Q: The target is the cell division protein ZapA from Ruminococcus: MSNKVKVVICGKDFTLQTAESSNYVFGLARTLESRITEITDANSSASPFTAAIMVGLATLDDLNKANAKLDSIRDQSKEYVDEAGKTRLERDAAMQQVEALKSRIAELERELREKDSK

The starting design is a 73-residue minibinder: GERERRQRIADRIVRELVLLLQKMRSGSFSDPFSQKAARFLFDYQASQAAEYAGTSPETVARRVEAIVDALDR

Modelled complex:
Amino acid sequence: MSNKVKVVICGKDFTLQTAESSNYVFGLARTLESRITEITDANSSASPFTAAIMVGLATLDDLNKANAKLDSIRDQSKEYVDEAGKTRLERDAAMQQVEALKSRIAELERELREKDSK
Amino acid sequence: GERERRQRIADRIVRELVLLLQKMRSGSFSDPFSQKAARFLFDYQASQAAEYAGTSPETVARRVEAIVDALDR
Repeated sequence: MSNKVKVVICGKDFTLQTAESSNYVFGLARTLESRITEITDANSSASPFTAAIMVGLATLDDLNKANAKLDSIRDQSKEYVDEAGKTRLERDAAMQQVEALKSRIAELERELREKDSK
Repeated sequence: GERERRQRIADRIVRELVLLLQKMRSGSFSDPFSQKAARFLFDYQASQAAEYAGTSPETVARRVEAIVDALDR
């Protein structure tokens, strides 16, 4: 199901067909207009069209860098999980040794008691 | 003539670039996206000015930077 959403950006009307809610699209339009206007306020030679292109480039650059950072974080998470697994196996092995030694001590103590009573 | 007109256009762009670079350096843009967009605009307009003036975008950028550096004293 798609919606028709009308937005005004820099004085121009756009009617969009989208699956997104009207409120979401209004938020996008407000953000985009704010970014364009800040550029045109800073440089009177820049048309709204030119400013929009520059904002688009900046947005794409940030998106690409954010995706690269997510990939890096995923790689680090896999590394941490692998290291945690190795540490757990080492701990389990050490705990088995402790229990074996405890059992052996208990056995030796029993043998010593039996020897003393005979 | 035509050469004079093209130089006036280039000089106008240079003046606008001085103001833009001052704003970029002061950090007065409302968010990091605007700062990045301003950088793309600077590079584009430096190329425009260079074409009108018959020089390189690098030369235009150096001129703008020198002017801003002088104004910051």

How does it sit on the target?

A: The structures and the effects on binding discussed here are all computed, not measured. The binder's second helix supplies most of the interface. Its F33 rests on target R35, A37 on target I39 and V55, F40 on target M54, L57 and A58, L41 on target N43, A46 and M54, and Y44 on target T50 and M54. Its K36 forms salt bridges with target D61 and D62, while S34 and Q45 hydrogen-bond to target E38 and N43, respectively.

In the preceding loop, binder F29 and S30 meet target E38. From the first helix, E16 hydrogen-bonds to target S44, and K23 lies against target A42.

Q: Taking the best design so far as the reference, how does the mutant with A37->S and L41->V compare in affinity?

A: It is predicted to fall short, so the starting design remains the reference. Both mutations alter the second helix, adding a hydroxyl beside hydrophobic target I39 and V55 and shortening the side chain that reaches target M54. Either could spoil the packing, but the mutant has no reliable pose to show which.

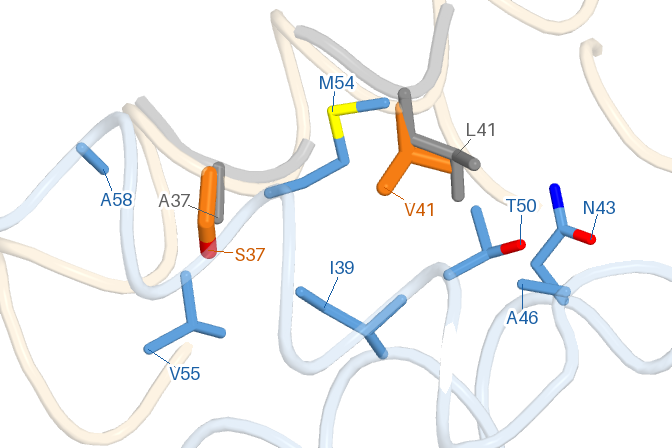
Binder mutations A37->S and L41->V near target I39, M54 and V55, with old side chains gray, new ones orange and target residues blue. In every panel, a dashed line is a polar contact in that particular model; the text counts only contacts that most of the models share.

Q: Is E16->D neutral as far as binding goes?

A: Yes, it is predicted to be about neutral, and E16 stays. Aspartate keeps the charge on a shorter side chain. The mutant cannot be placed with confidence, so whether it still bonds to target S44 is unknown.

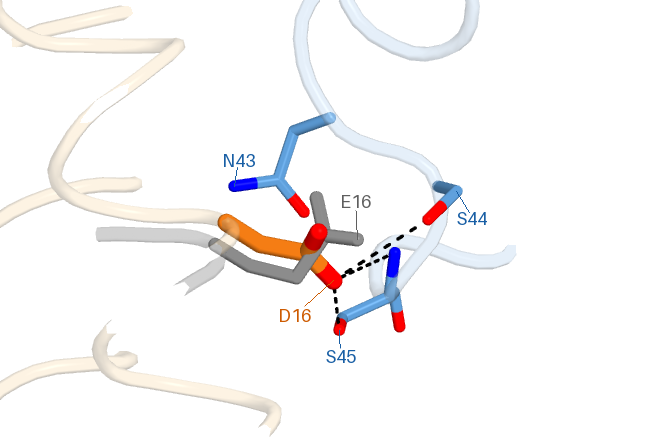
Binder mutation E16->D beside target N43, S44 and S45.

Q: Does S28->T enhance affinity over the reference?

A: No, predicted affinity is comparable, and the mutation is not kept. This loop serine only grazes target E38, and threonine finds no lasting contact, so there seems little to gain or lose.

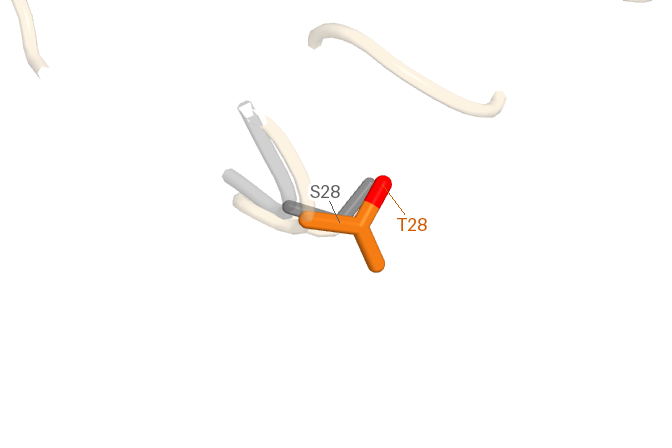
Binder mutation S28->T, with no target residue near enough to draw.

Q: How does F33->T compare with the reference?

A: It is predicted to outperform it by a wide margin and becomes the new reference. Phenylalanine, early in the second helix, simply leans on target R35. Threonine keeps that contact, reaches target A58 and hydrogen-bonds to target R35 and D62. A small hydroxyl-bearing side chain probably suits this charged patch better than a large nonpolar ring.

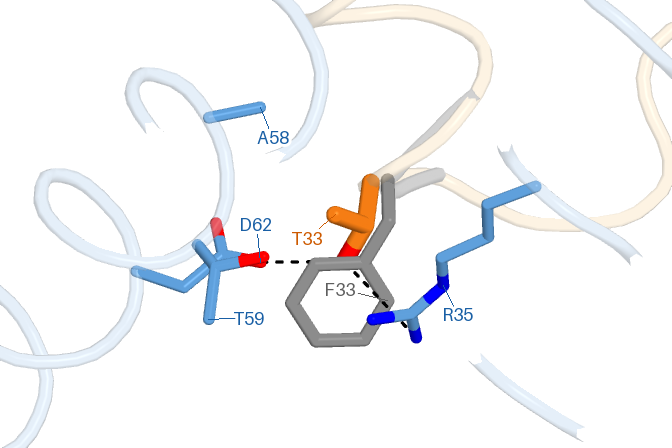
Binder mutation F33->T among target R35, A58, T59 and D62.

Q: Is the combination of L19->P and F40->Y neutral?

A: No, it is predicted to be beneficial, and both carry forward. Y40 covers target M54, L57 and A58 as phenylalanine does. In the first helix, P19 brushes target A42, whereas leucine has no stable contact.

Binder E16 gains a backbone hydrogen bond to target N43, and binder L20 settles against the same residue. Binder K23 and F29 lose their packing on target A42, and T33 loses its bond to target R35. Proline often bends a helix and may cause this rearrangement, but neither mutation can be credited alone.

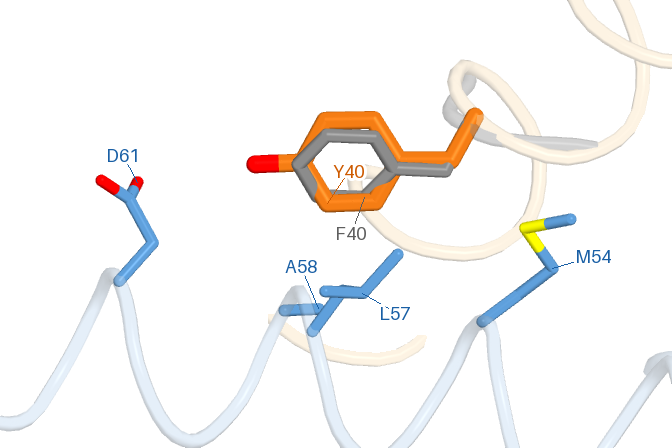
Binder mutation F40->Y against target M54, L57, A58 and D61.

Q: Does A50->G show enhanced affinity?

A: No, predicted affinity is greatly diminished, so A50 stays. It has no steady contact with the target and the mutant has no dependable pose, so contacts do not explain the loss. Glycine's flexibility may destabilize the second helix.

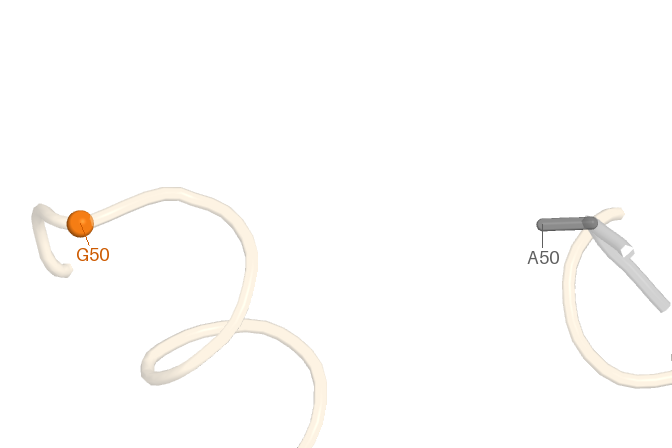
Binder mutation A50->G laid onto the earlier pose, with no target residue near enough to draw.

Q: How does T33->E measure up against the reference?

A: It falls short in the prediction, and T33 is retained. Glutamate makes a salt bridge with target R35, but gives up the packing on target A58 and replaces the hydrogen bond to target D62 with a close approach of negative charges. That repulsion plausibly outweighs the bridge. Elsewhere, binder D31 gains contact with target R35, while L20 loses target N43.

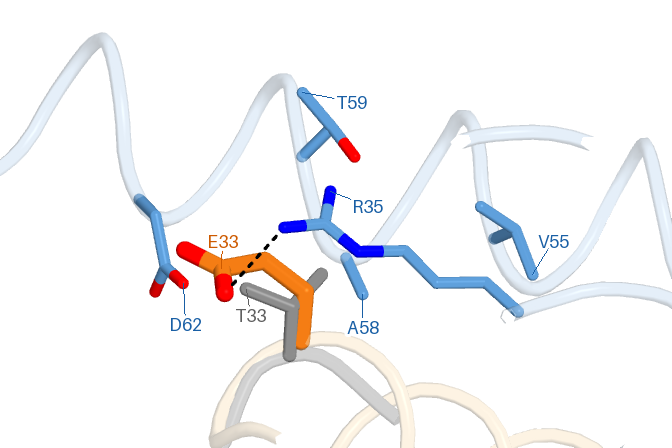
Binder mutation T33->E near target R35, A58 and D62.

Q: Are L17->I and K23->L together neutral for binding?

A: No, they are predicted to be highly detrimental, and both are dropped. In the reference, these first-helix residues make only glancing contacts, L17 with target N43 and K23 with target E38 and A42. The mutant's placement is uncertain. Isoleucine's weaker helix preference or the loss of a positive charge near target E38 might matter, but the contacts do not settle it.

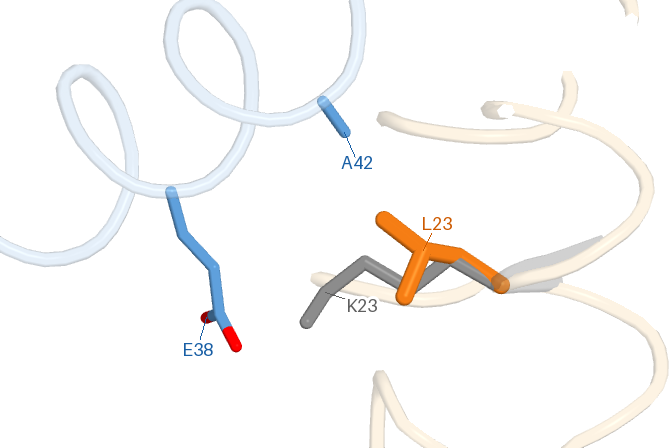
Binder mutation K23->L laid onto the earlier pose, beside target E38 and A42.

Q: Does E16->G improve affinity?

A: No, computed affinity is comparable, and the reference is unchanged. Glycine gives up the hydrogen bonds to target N43, S44 and S45 and only skims that loop, while binder Q45 gains a bond to target S45. Either this compensates, or the glutamate's bonds contribute little.

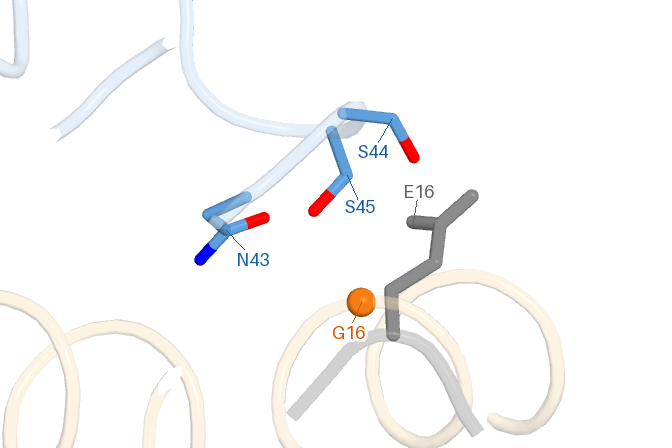
Binder mutation E16->G next to target N43, S44 and S45.

Q: How does A37->M compare with the reference?

A: It is predicted to fall far short, so A37 stays. In the reference, its methyl group sits against target M54 and V55 in the middle of the interface. No trustworthy pose emerges for the mutant, but methionine is probably too large for the space, despite being hydrophobic.

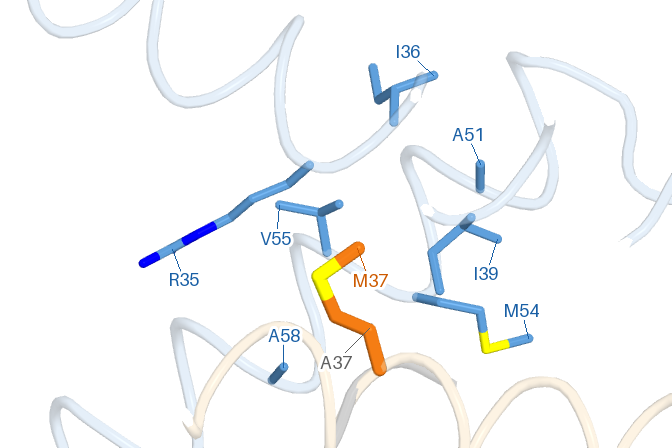
Binder mutation A37->M among target I39, M54, V55 and their neighbors.

Q: Is S34->T a neutral change?

A: No, it is modelled as beneficial, and this mutant becomes the reference. Serine makes only light contact with target R35, E38 and I39, whereas threonine packs against them. Its extra methyl group seems to fill a small gap beside the second helix while preserving the hydroxyl.

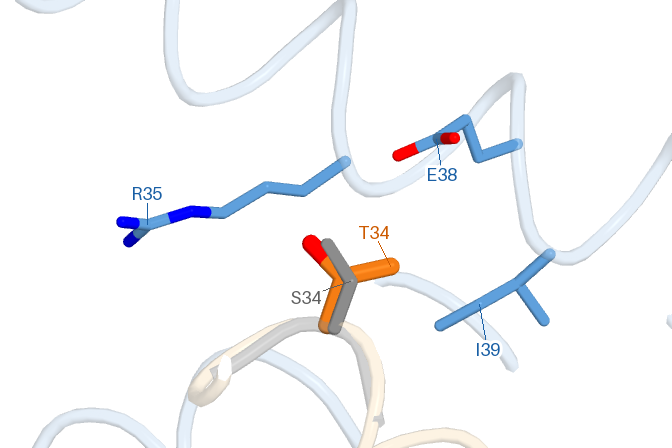
Binder mutation S34->T facing target R35, E38 and I39.

Q: Does F29->E enhance affinity?

A: No, expected affinity is diminished, and F29 is kept. Its ring lies on target E38, while glutamate finds no stable partner. Binder S30 also loses its backbone bond to target E38, and T34 its packing on target R35. Binder K23 gains a salt bridge to target E38, and binder D31 no longer crowds that acid, but this apparently cannot make up for a loosened loop.

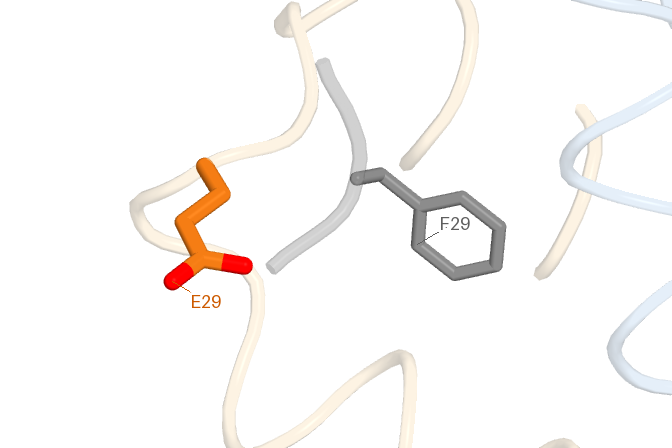
Binder mutation F29->E, with the old binder laid onto the new pose and no target residue near enough to draw.

Q: How does the mutant with R12->F and Y40->R compare?

A: Its predicted binding falls far below the reference, and neither mutation is kept. R12, in the first helix, hardly reaches target S45, whereas Y40 covers target M54, L57 and A58. Placing a charge on that hydrophobic patch is the likelier cause, though the mutations come together and the pose is unreliable.

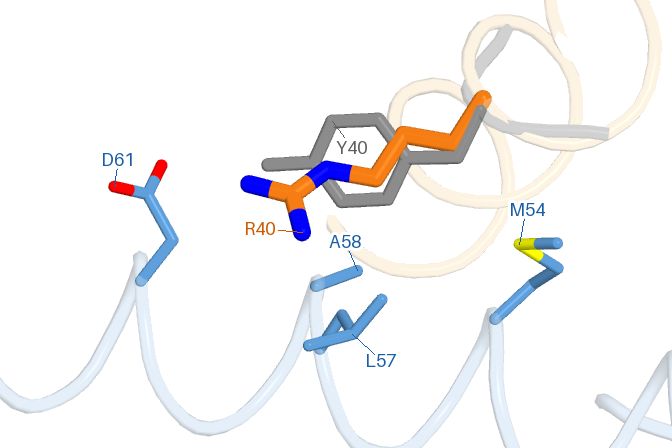
Binder mutation Y40->R laid onto the earlier pose, near target M54, L57, A58 and D61.

Q: Is combining E16->P, D31->E and T33->A neutral?

A: No, it is predicted to be detrimental, and the reference stands. P16 trades hydrogen bonds for packing on target N43 and S45. In the loop, E31 keeps the salt bridge that aspartate makes with target R35. A33 still touches target R35 but loses target A58 and the bond to target D62. That loss fits the earlier results at position 33, although the other mutations may contribute.

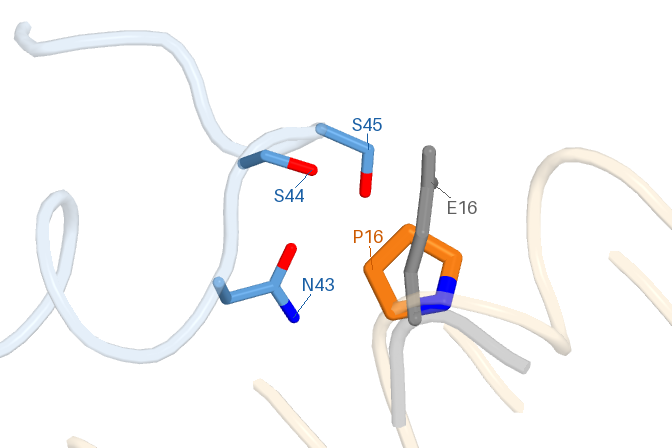
Binder mutation E16->P beside target N43, S44 and S45.

Q: Does K36->A show enhanced affinity?

A: No, predicted affinity drops sharply, so K36 stays. This second-helix lysine lies along target A58 and D61 and forms salt bridges with target D61 and D62, albeit close to positive target K65. Alanine holds none of these contacts, and binder E16 and L20 also lose hydrogen bonds around target A42 to S45. The lysine may therefore help position the whole binder.

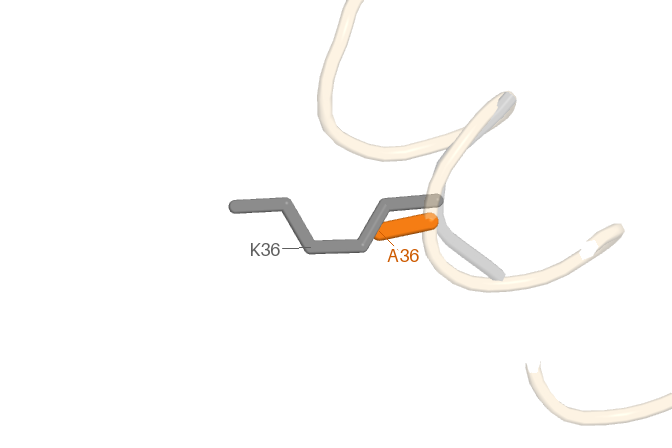
Binder mutation K36->A, with the old binder laid onto the new pose and no target residue near enough to draw.

Q: With T34 now in the binder, how does E16->G compare?

A: It again matches the reference closely in the prediction and is not adopted. The hydrogen bonds from position 16 to target N43, S44 and S45 disappear, and binder Q45 again picks up target S45. The glutamate appears dispensable in both backgrounds.

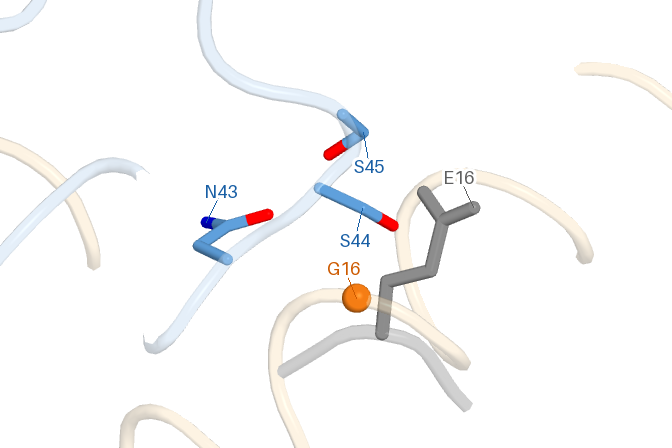
Binder mutation E16->G near target N43, S44 and S45.

Q: Is E16->G neutral when joined by L20->M and Y44->F?

A: No, the combination is predicted to be beneficial and becomes the reference. G16 only skims the target loop. M20, in the first helix, keeps leucine's backbone bond to target A42 and its contact with target N43, and adds packing on target A42. F44 covers target T50 and M54 as tyrosine does.

Binder K23 gains a salt bridge with target E38 and F29 reaches target I39, while L41 loses target N43 and A46. Since E16->G alone is about neutral, the gain probably involves M20, F44 or both.

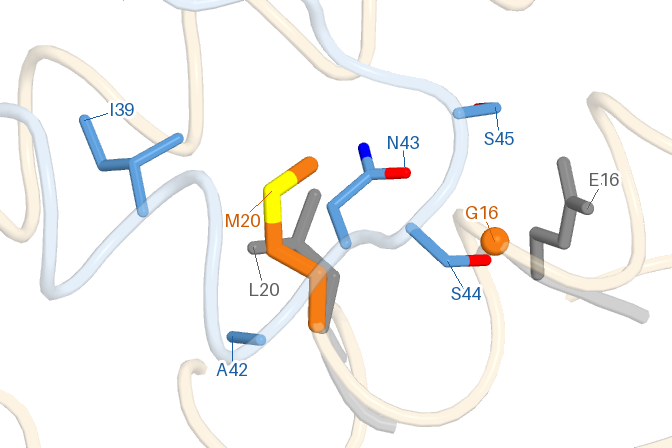
Binder mutations E16->G and L20->M near target I39, A42, N43, S44 and S45.

Q: Does the mutant with G16->K, Y40->R and Q45->L show enhanced affinity?

A: No, predicted affinity is greatly diminished, and none of them is kept. The mutant has no convincing pose. G16 has little contact to lose, but leucine cannot reproduce the side-chain hydrogen bonds from Q45 to target N43 and S45, and arginine again replaces the ring over target M54, L57 and A58. Both mutants containing Y40->R fare badly, which casts suspicion on it without isolating it.

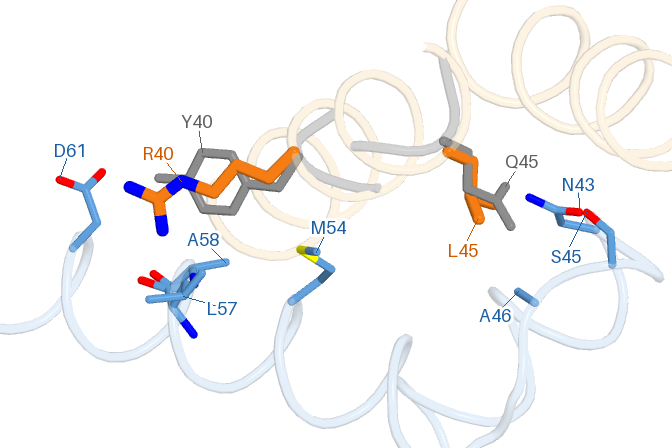
Binder mutations Y40->R and Q45->L laid onto the earlier pose, near target N43, S45, M54, L57 and A58.

Q: Which design is best overall?

A: The one carrying E16->G, L19->P, L20->M, F33->T, S34->T, F40->Y and Y44->F. It is predicted to bind far better than the start, with a confidently modelled interface.

Its sequence is: GERERRQRIADRIVRGLVPMLQKMRSGSFSDPTTQKAARYLFDFQASQAAEYAGTSPETVARRVEAIVDALDR

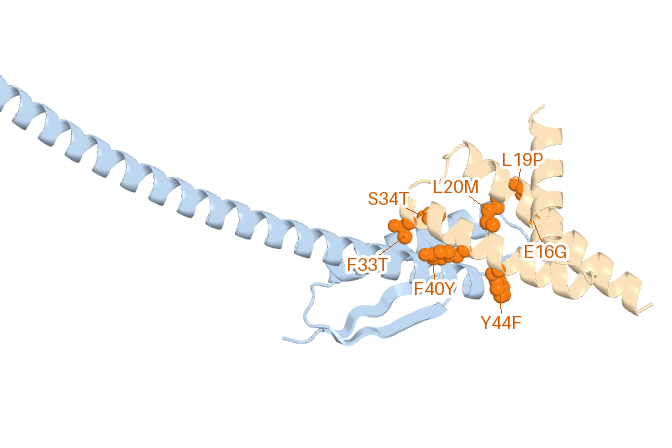
The whole final complex, with the target pale blue, the binder pale orange and side chains that differ from the start as orange spheres.

Q: What does this target want from a binder?

A: The predictions favor a helix that matches both a hydrophobic patch and its charged border. Aromatic rings at binder positions 40 and 44, with L41, cover target T50, M54, L57 and A58, and a small alanine at 37 fits against target M54 and V55. At the border, they favor lysine at 36 for target D61 and D62, threonine at 33 to hydrogen-bond to target D62, and threonine at 34 to pack against target R35, E38 and I39.

Around that helix, binder F29, S30 and K23 hold target E38, D31 pairs with target R35, and M20 and Q45 engage target A42 to S45. Binder positions 16 and 28 appear more tolerant.

The predictions argue against bulk at binder position 37, phenylalanine or glutamate at 33, glutamate at 29, removing the lysine at 36, and glycine at 50, even though that position makes no steady contact. With less certainty, they also disfavor arginine in place of the ring at 40.